Researcher: The target is a Methyltransf_25 domain-containing protein from Nephilidae.

Target sequence: MPLHYDADIYSQMDRPWDSIARFLNLTLPELGWDSGVQEEVVMDVGCGPGRLTSKFILPIFPNLKKIIALDAVSSMIERAKSMNPHPKIEYDVANFEDKPLLESWKGNVTKFISIHCFNRLKDQKSAFQTVYDLLIPNGEAAFIFLLHNGYYDALLKLAKDLKWSSYLTLNVEDCVPESQVKKYTSLHYKKMLEDIGFEVRHCQEVQNVTTFLSDELYTGKYS

Starting minibinder: MTFSFPPLDSKKLKEMKKKFLEKLSKTDDPKEKEKITKQFLKDLGEEYKDDNKILPALYVRKK

Backbone model:
């Protein structure tokens, strides 16, 4: 049995970064995302430690004024500033659902990007309305976020087992995205965005099927 | 509208539940109970988060 990192096996699986890179660099331009036409003011919400921001978002925009990169967690922003600095990336601590913090940017954002963030928001429709309000006319936004997974399904099943809430120190409803609870599909989000006033140019569920042939084919892991 | 998830392995979940409850039964210390609970949630995440049907990829324009 091979005990090595096999790049061919990984190229056959959609790793999280590959799906994001494919969407941002191939799918969006093919559908008319016009990142080179104007000087861009980009907002990146849920930037975490800034790796996606510096590696995958920044290169999209050859004519960039700045990226406003926001995350609600101050330690993530500290890491982003230290590990992924760039003169055109402005990292700030902000809760996107705290609307007064965003007032100065209303009508000033040309492109909005959020990766792995919107599934964690308490009021997704209100948050999408905020995105609409931030954008200039003909401004564009792109999102990728978790719709559902097996972890949240298992957690919901445990919460329905009568005595499990007494063993867990968490309110399960606060930990599980509305999309999992209500079984939303991408069509629900398409309708939500259209009701706000967006033209939806792409709305597709990416199916991430992790089908390993066997664990024995992949026994190594880079550290 | 409804959509289907891949089936969870309910045998595996039952096994994980049983082991969790056994560990909890061996202590009355609240700090140890919290530690066991956090580890269980971590193990649950490791087991099931790759059971993903993922993700709207959305591109929209303000008009």
């Amino acid at each position: 049995m091979p005990l090595h990192y096999d790049a061919d096996i990984y190229s056959q699986m959609d790793r999280p970064w590959d799906s994001i890179a494919r969407f941002l660099n191939l799918t969006l331009p093919e559908l008319g995302w016009d990142s080179g036409v104007q000087e861009e003011v980009v907002m990146d919400v849920g930037c975490g430690p800034g790796r996606l921001t510096s590696k995958f978002i920044l290169p999209i925009f050859p004519n960039l004024k700045k990226i406003i990169a926001l995350d609600a967690v101050s330690s993530m922003i500290e890491r982003a500033k230290s590990m992924n600095p760039h003169p055109k990336i402005e990292y700030d601590v902000a809760n996107f659902e705290d609307k007064p913090l965003l007032e100065s940017w209303k009508g000033n954002v040309t492109k909005f990007i959020s990766i792995h963030c919107f599934n964690r928001l308490k009021d997704q429709k209100s948050a999408f309305q905020t995105v609409y309000d931030l954008l200039i006319p003909n401004g564009e936004a792109a999102f990728i976020f978790l719709l559902h997974n097996g972890y949240y399904d298992a957690l919901l099943k445990l919460a329905k087992d009568l005595k499990w809430s007494s063993y867990l120190t968490l309110n399960v409803e606060d930990c599980v995205p509305e999309s999992q609870v209500k079984k939303y599909t991408s069509l629900h989000y398409k309708k939500m965005l259209e009701d706000i006033g967006f033209e939806v140019r792409h709305c597709q569920e990416v199916q991430n099927v992790t089908t390993f042939l066997s664990d024995e084919l992949y026994t190594g892991k880079y550290s | 509208m409804t959509f289907s998830f891949p089936p969870l392995d309910s045998k595996k979940l039952k096994e994980m539940k049983k082991k969790f409850l056994e560990k909890l039964s061996k202590t009355d210390d609240p700090k140890e109970k919290e530690k066991i609970t956090k580890q269980f949630l971590k193990d649950l995440g490791e087991e099931y988060k790759d059971d993903n049907k993922i993700l709207p990829a959305l591109y929209v324009r303000k008009k």

All structures and binding effects here are predictions, as none of these binders has been made or tested.

The first trial combines D51F and L55K, both in a binder loop. What do the original residues do, and what happens?

Modeller: D51 has a backbone hydrogen bond with target G150. L55 rests on target I144, F145 and L146, and its backbone bonds to V206. The pair is predicted to be tolerated. The pose shifts but those contacts survive, perhaps because lysine's long carbon chain can stand in for leucine. With no gain, the starting design remains the parent, the best design so far.

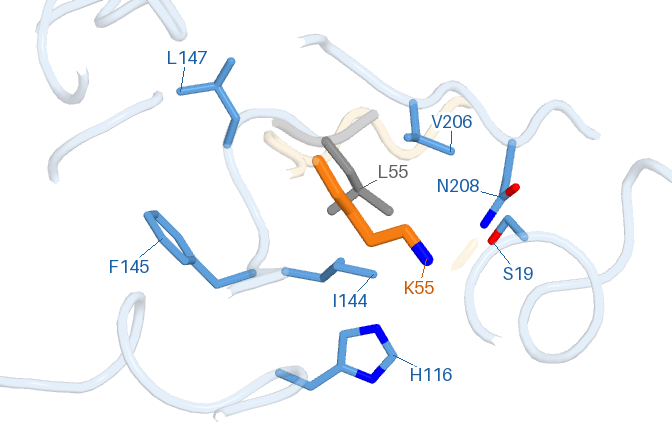
L55K near target I144, F145 and V206, with the old side chain gray, the new one orange and target residues blue. Dashes in these pictures mark polar contacts in a single prediction; the text counts only contacts that most of the models share.

Researcher: What about F3W with N52D? Both are in loops, where F3 has no lasting contact and N52 only grazes the target around H148 and N208.

Modeller: Predicted binding is essentially unchanged, so neither is kept. W3 reaches target Q207, while D52 stays peripheral.

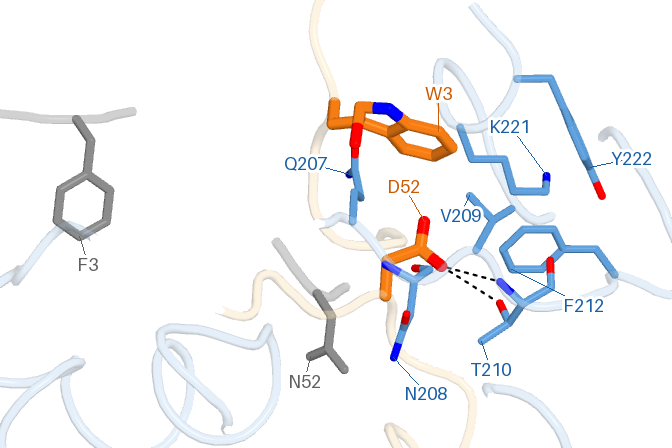
N52D and F3W, with target Q207, N208 and V209.

Researcher: Next come M1T, at the free N-terminus, and D50G, in helix 2, where the aspartate brushes target T210.

Modeller: These are predicted to be tolerated, and the parent stays. Neither new residue engages the target appreciably, and binder D51 loses its backbone bond with target G150 at no evident cost.

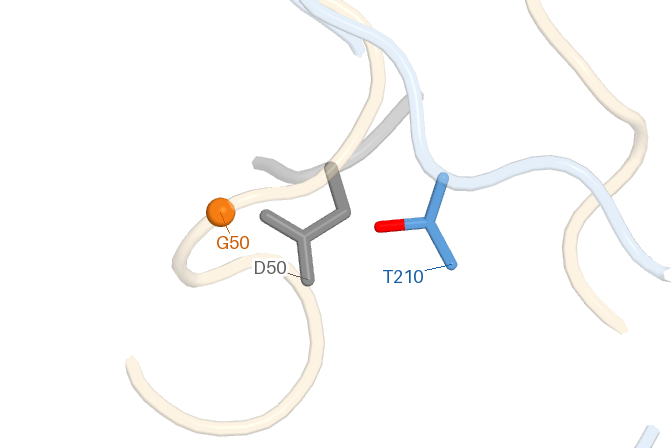
D50G beside target T210.

Researcher: L13, in helix 1, has no steady partner on the target. How does L13Q fare?

Modeller: It is predicted to be neutral and is not adopted. Glutamine only skims target A154, so the position seems to contribute little in this parent.

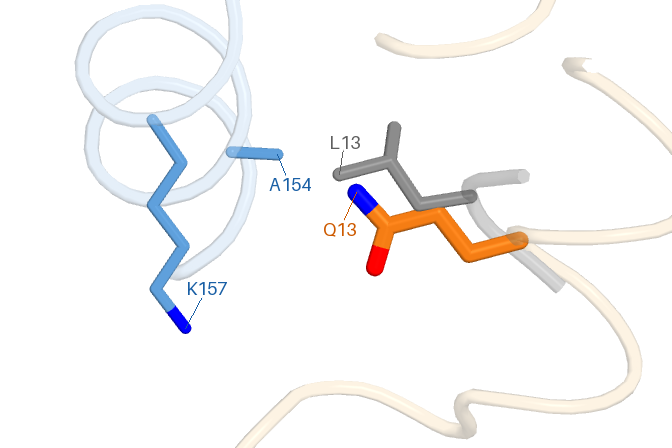
L13Q with target A154 and K157.

Researcher: And F5Y with N52E? F5, in the N-terminal loop, makes no consistent contact, and N52 is marginal.

Modeller: The pair is predicted to be tolerated, no more. Y5 lies against target G150 and hydrogen-bonds to D153, while E52 meets target L146 and N208. These added contacts bring no advantage, and the parent stands.

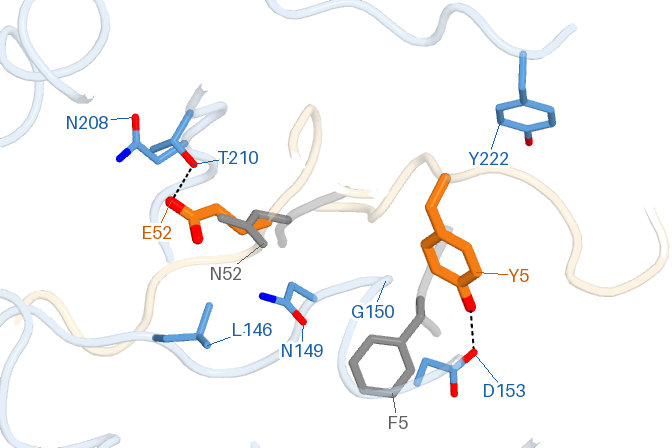
N52E and F5Y, with target L146, G150, D153 and N208.

Researcher: What if that same unengaged phenylalanine becomes proline, F5P?

Modeller: The result is a much better predicted binder and becomes the parent. P5 sits against target H148. Binder F3 gains a backbone bond with target K183, and binder L13 now reaches target K157 and L158. Proline restricts the backbone, and with binder P6 and P7 following, it may stiffen the loop into a shape that fits this surface.

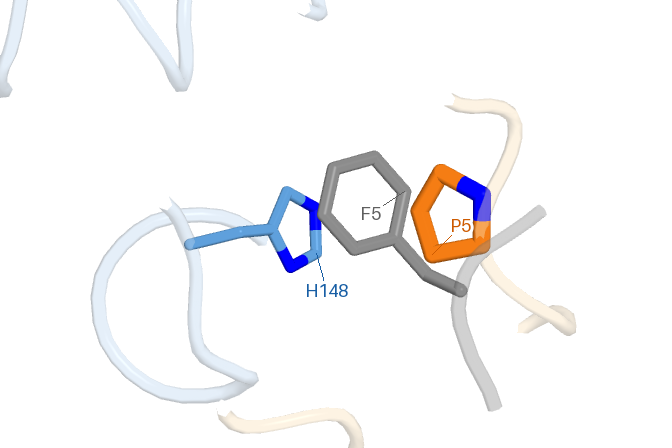
F5P beside target H148, with the old binder laid onto the new pose.

Researcher: The next trial pairs F3K with F20L. F3 now touches target H148 as well as K183, and F20, in helix 1, leans on target W164.

Modeller: Together they are predicted to be severely damaging, so both are dropped. K3 has no stable contact, while L20 still meets target W164. Losing either aromatic ring could be responsible, and this trial cannot separate them.

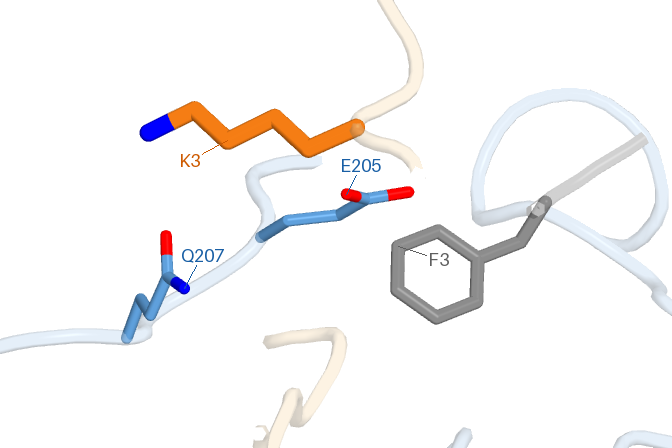
F3K near target E205 and Q207, with the old binder laid onto the new pose.

Researcher: Loop residue K53 lies along target L146 and N149 and hydrogen-bonds to the backbone of V209. What does K53A do?

Modeller: It gives a poorer predicted binder and is set aside. Alanine makes only a backbone bond with target N208. It probably lacks the reach to replace lysine's packing and hydrogen bond.

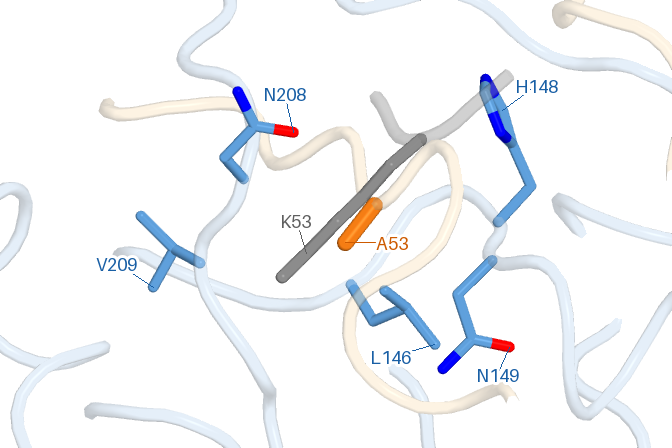
K53A with target L146, N149, N208 and V209.

Researcher: K33, in helix 2, makes only glancing contact with target Y167. What about K33I?

Modeller: That is predicted to be damaging, and the parent is unchanged. I33 has no steady contact, and binder F3 lets go of target H148 and K183. The local contacts offer no clear explanation.

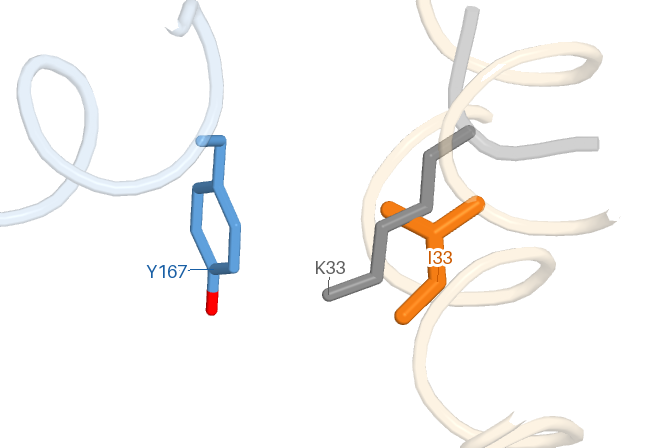
K33I near target Y167.

Researcher: Now L55D. In this parent, the leucine covers target I144, F145, L146 and V209.

Modeller: The variant is a poorer predicted binder and is not kept. Aspartate retains target I144, F145 and the backbone bond with V206, but loses L146 and V209. Since lysine was tolerated in an earlier pair, the likely trouble is a short side chain that holds its charge close to a hydrophobic patch.

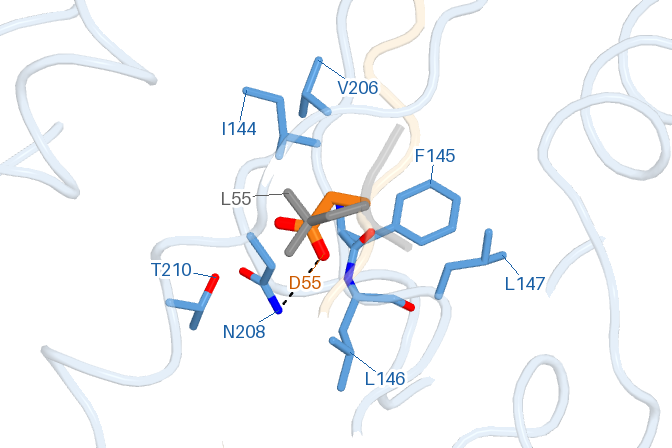
L55D with target I144, F145, L146 and V206.

Researcher: G45, in helix 2, hardly reaches target Y151. How does G45F turn out?

Modeller: It is predicted to be tolerated, without displacing the parent. The new ring rests on target Y151. Binder F3 again loses target H148 and K183, so that loss alone need not mean weaker predicted binding.

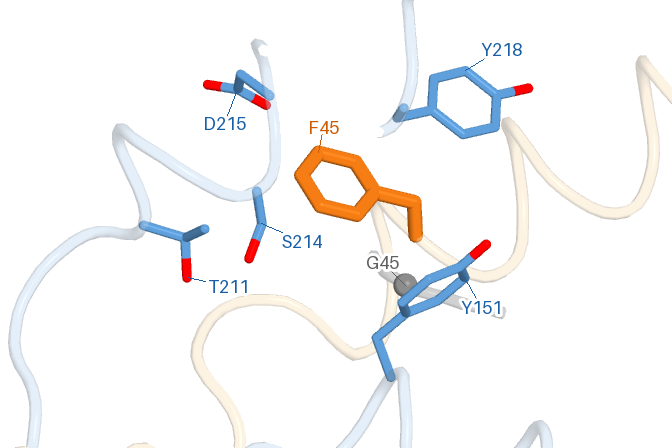
G45F with target Y151 and Y218.

Researcher: What about L13F, now that L13 nestles against target A154, K157 and L158?

Modeller: This is a far poorer predicted binder and is discarded. F13 keeps target A154 and L158 but loses K157, and binder Y48 loses its backbone bond with target G150. A bulky ring may fit badly against this target helix. The tolerated glutamine was slimmer, and came before this position was engaged.

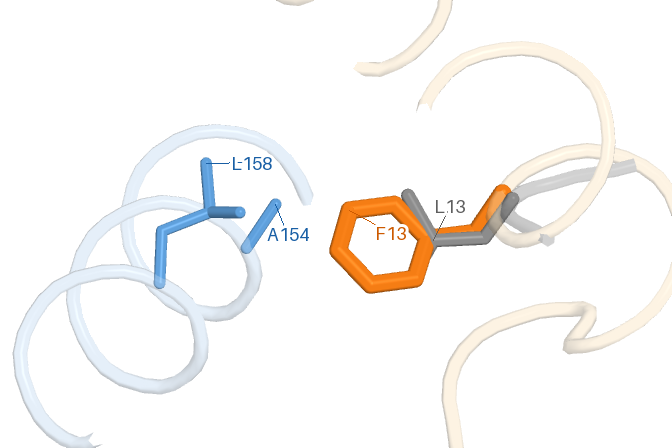
L13F with target A154 and L158, the old binder laid onto the new pose.

Researcher: K17Y and L21F come together in helix 1. K17 touches target L158 and forms a salt bridge with D161, while L21 just brushes target L162.

Modeller: The pair is predicted to be highly damaging and is not carried forward. Y17 keeps target L158 and bonds to the backbone of A154, and F21 meets target L158, W164 and Y167. The salt bridge is gone, which may outweigh the added packing, though either substitution could be at fault.

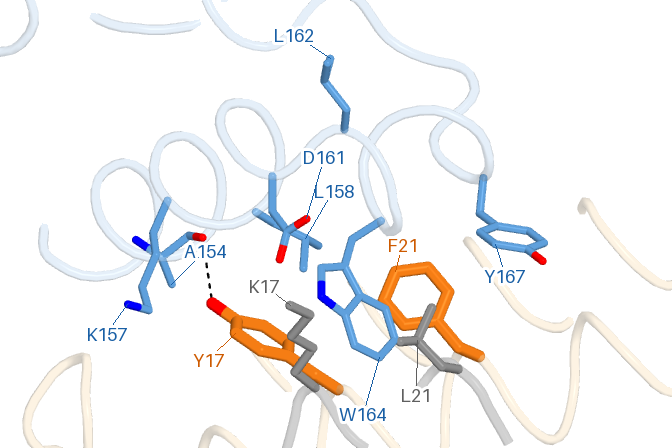
K17Y and L21F, with target A154, L158, D161, W164 and Y167.

Researcher: Next are I54A and R61I. Loop residue I54 contacts target L147, H148 and E205. R61, on the binder's strand, lies by target N138 and R201, forms a salt bridge with E140 and bonds to the backbone of G32.

Modeller: They yield a much poorer predicted binder, so the parent stays. The pose shifts, A54 is left with only faint contacts, and I61 loses target E140 and G32. Lost packing at one site and lost polar contacts at the other are both plausible causes.

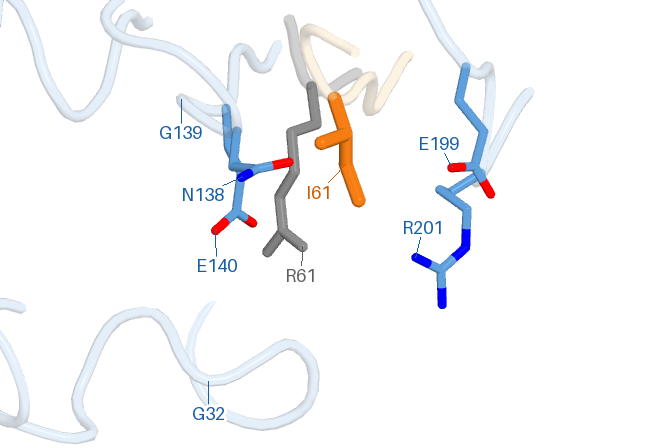
R61I with target G32, N138, E140 and R201.

Researcher: Further along the strand, K62 lies against target Y132, L135 and I136 and hydrogen-bonds to the backbones of Y132 and L135. What happens with K62L?

Modeller: It is predicted to be very damaging and is rejected. Leucine still touches target Y132 and L135, but its side chain cannot donate hydrogen bonds. The site probably needs lysine's amino group to satisfy those backbone carbonyls.

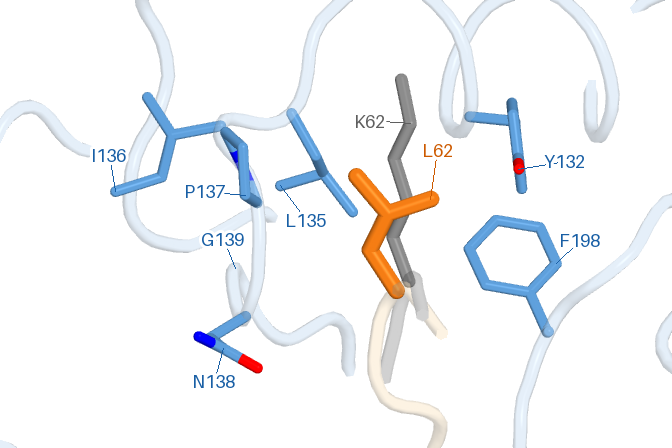
K62L with target Y132, L135, I136 and G139.

Researcher: And K17M alone, replacing the lysine that pairs with target D161?

Modeller: This too is a far poorer predicted binder, leaving the parent in place. Methionine contacts target L158 and W164 but has no charge. Both replacements for binder K17 lose the salt bridge and fare badly, which suggests the charge matters.

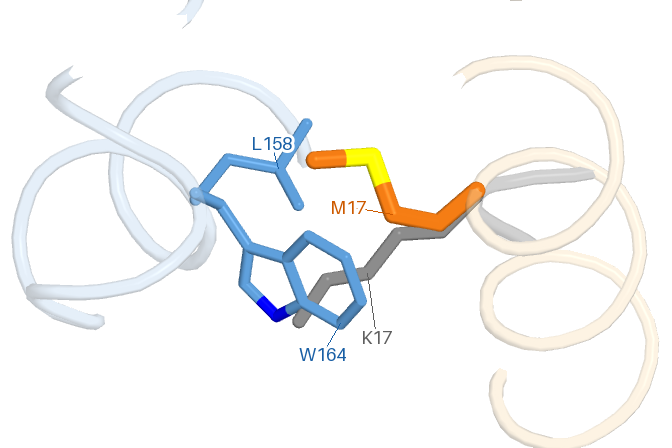
K17M with target L158 and W164, the old binder laid onto the new pose.

Researcher: What does P5A do, given that the proline rests on target H148?

Modeller: The substitution is predicted to be damaging, so proline stays. A5 makes no lasting contact, and binder L13 loses target K157. Simply removing phenylalanine's bulk seems insufficient, which points to proline's own shape and rigidity.

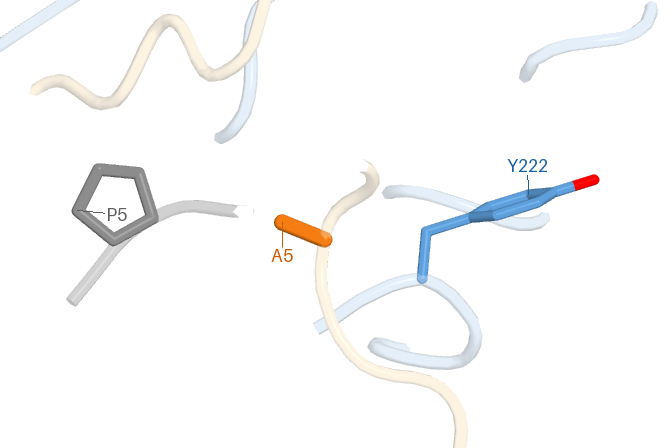
P5A with target Y222, the old binder laid onto the new pose.

Researcher: Then come L58Y and R61K, both on the strand. L58 sits among target F143, F145, L193 and C203, and R61 has its salt bridge with target E140.

Modeller: The combination is a better predicted binder and becomes the parent. Y58 keeps leucine's contacts, extends to target S186 and Y189, and hydrogen-bonds to the backbone of S186. K61 still touches target E140, but without the salt bridge or the bond to G32. Tyrosine filling the pocket more fully is an appealing explanation, though neither substitution appears alone.

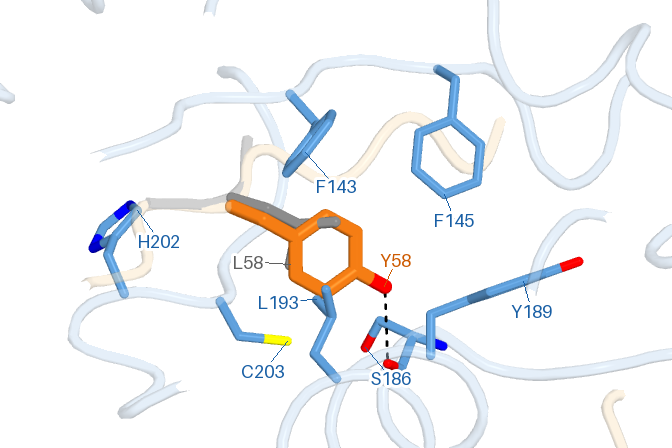
L58Y with target F143, F145, S186, Y189 and L193.

Researcher: Which design is best overall?

Modeller: The one carrying F5P, L58Y and R61K. It is a far better predicted binder than the starting design, with a confidently modelled interface.

Final sequence: MTFSPPPLDSKKLKEMKKKFLEKLSKTDDPKEKEKITKQFLKDLGEEYKDDNKILPAYYVKKK

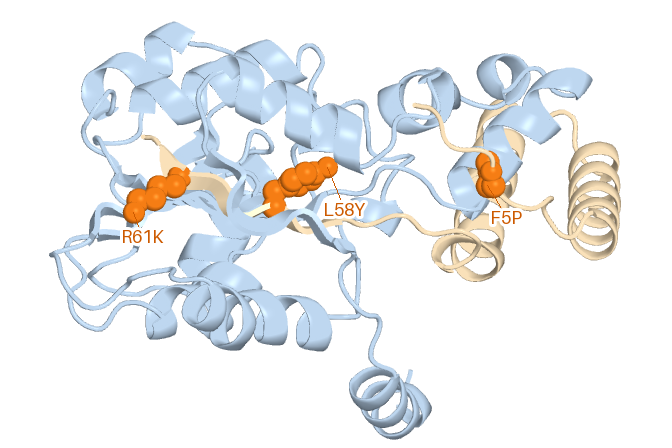
The final complex, with the target pale blue, the binder pale orange and the side chains that differ from the start as orange spheres.

Researcher: So what does this target want from a binder?

Modeller: The predictions favor a binder strand that pairs with the target's strands around A141 to F143 and E199 to Q204. Its Y58 and V60 fill hydrophobic space near target L193. Its Y59 hydrogen-bonds to target W33 and E140, although positions 59 and 60 are never varied. Binder position 62 favors lysine for bonding to the target backbone, while position 61 can do without its salt bridge, at least alongside Y58.

In the binder's loops, the predictions favor proline at 5 against target H148, and long side chains at 53 and 55. In its helices, they favor leucine at 13 and a positive charge at 17 facing target D161, with F20, F40 and L41 gathered around target W164.

They argue against uncharged replacements for the binder's lysines at 17, 33, 53 and 62, a bulky ring at 13 and aspartate at 55. Changing binder F3 and F20 to lysine and leucine, or I54 and R61 to alanine and isoleucine, is also disfavored, though only as pairs. Extra contacts alone, as with G45F, do not ensure better predicted binding.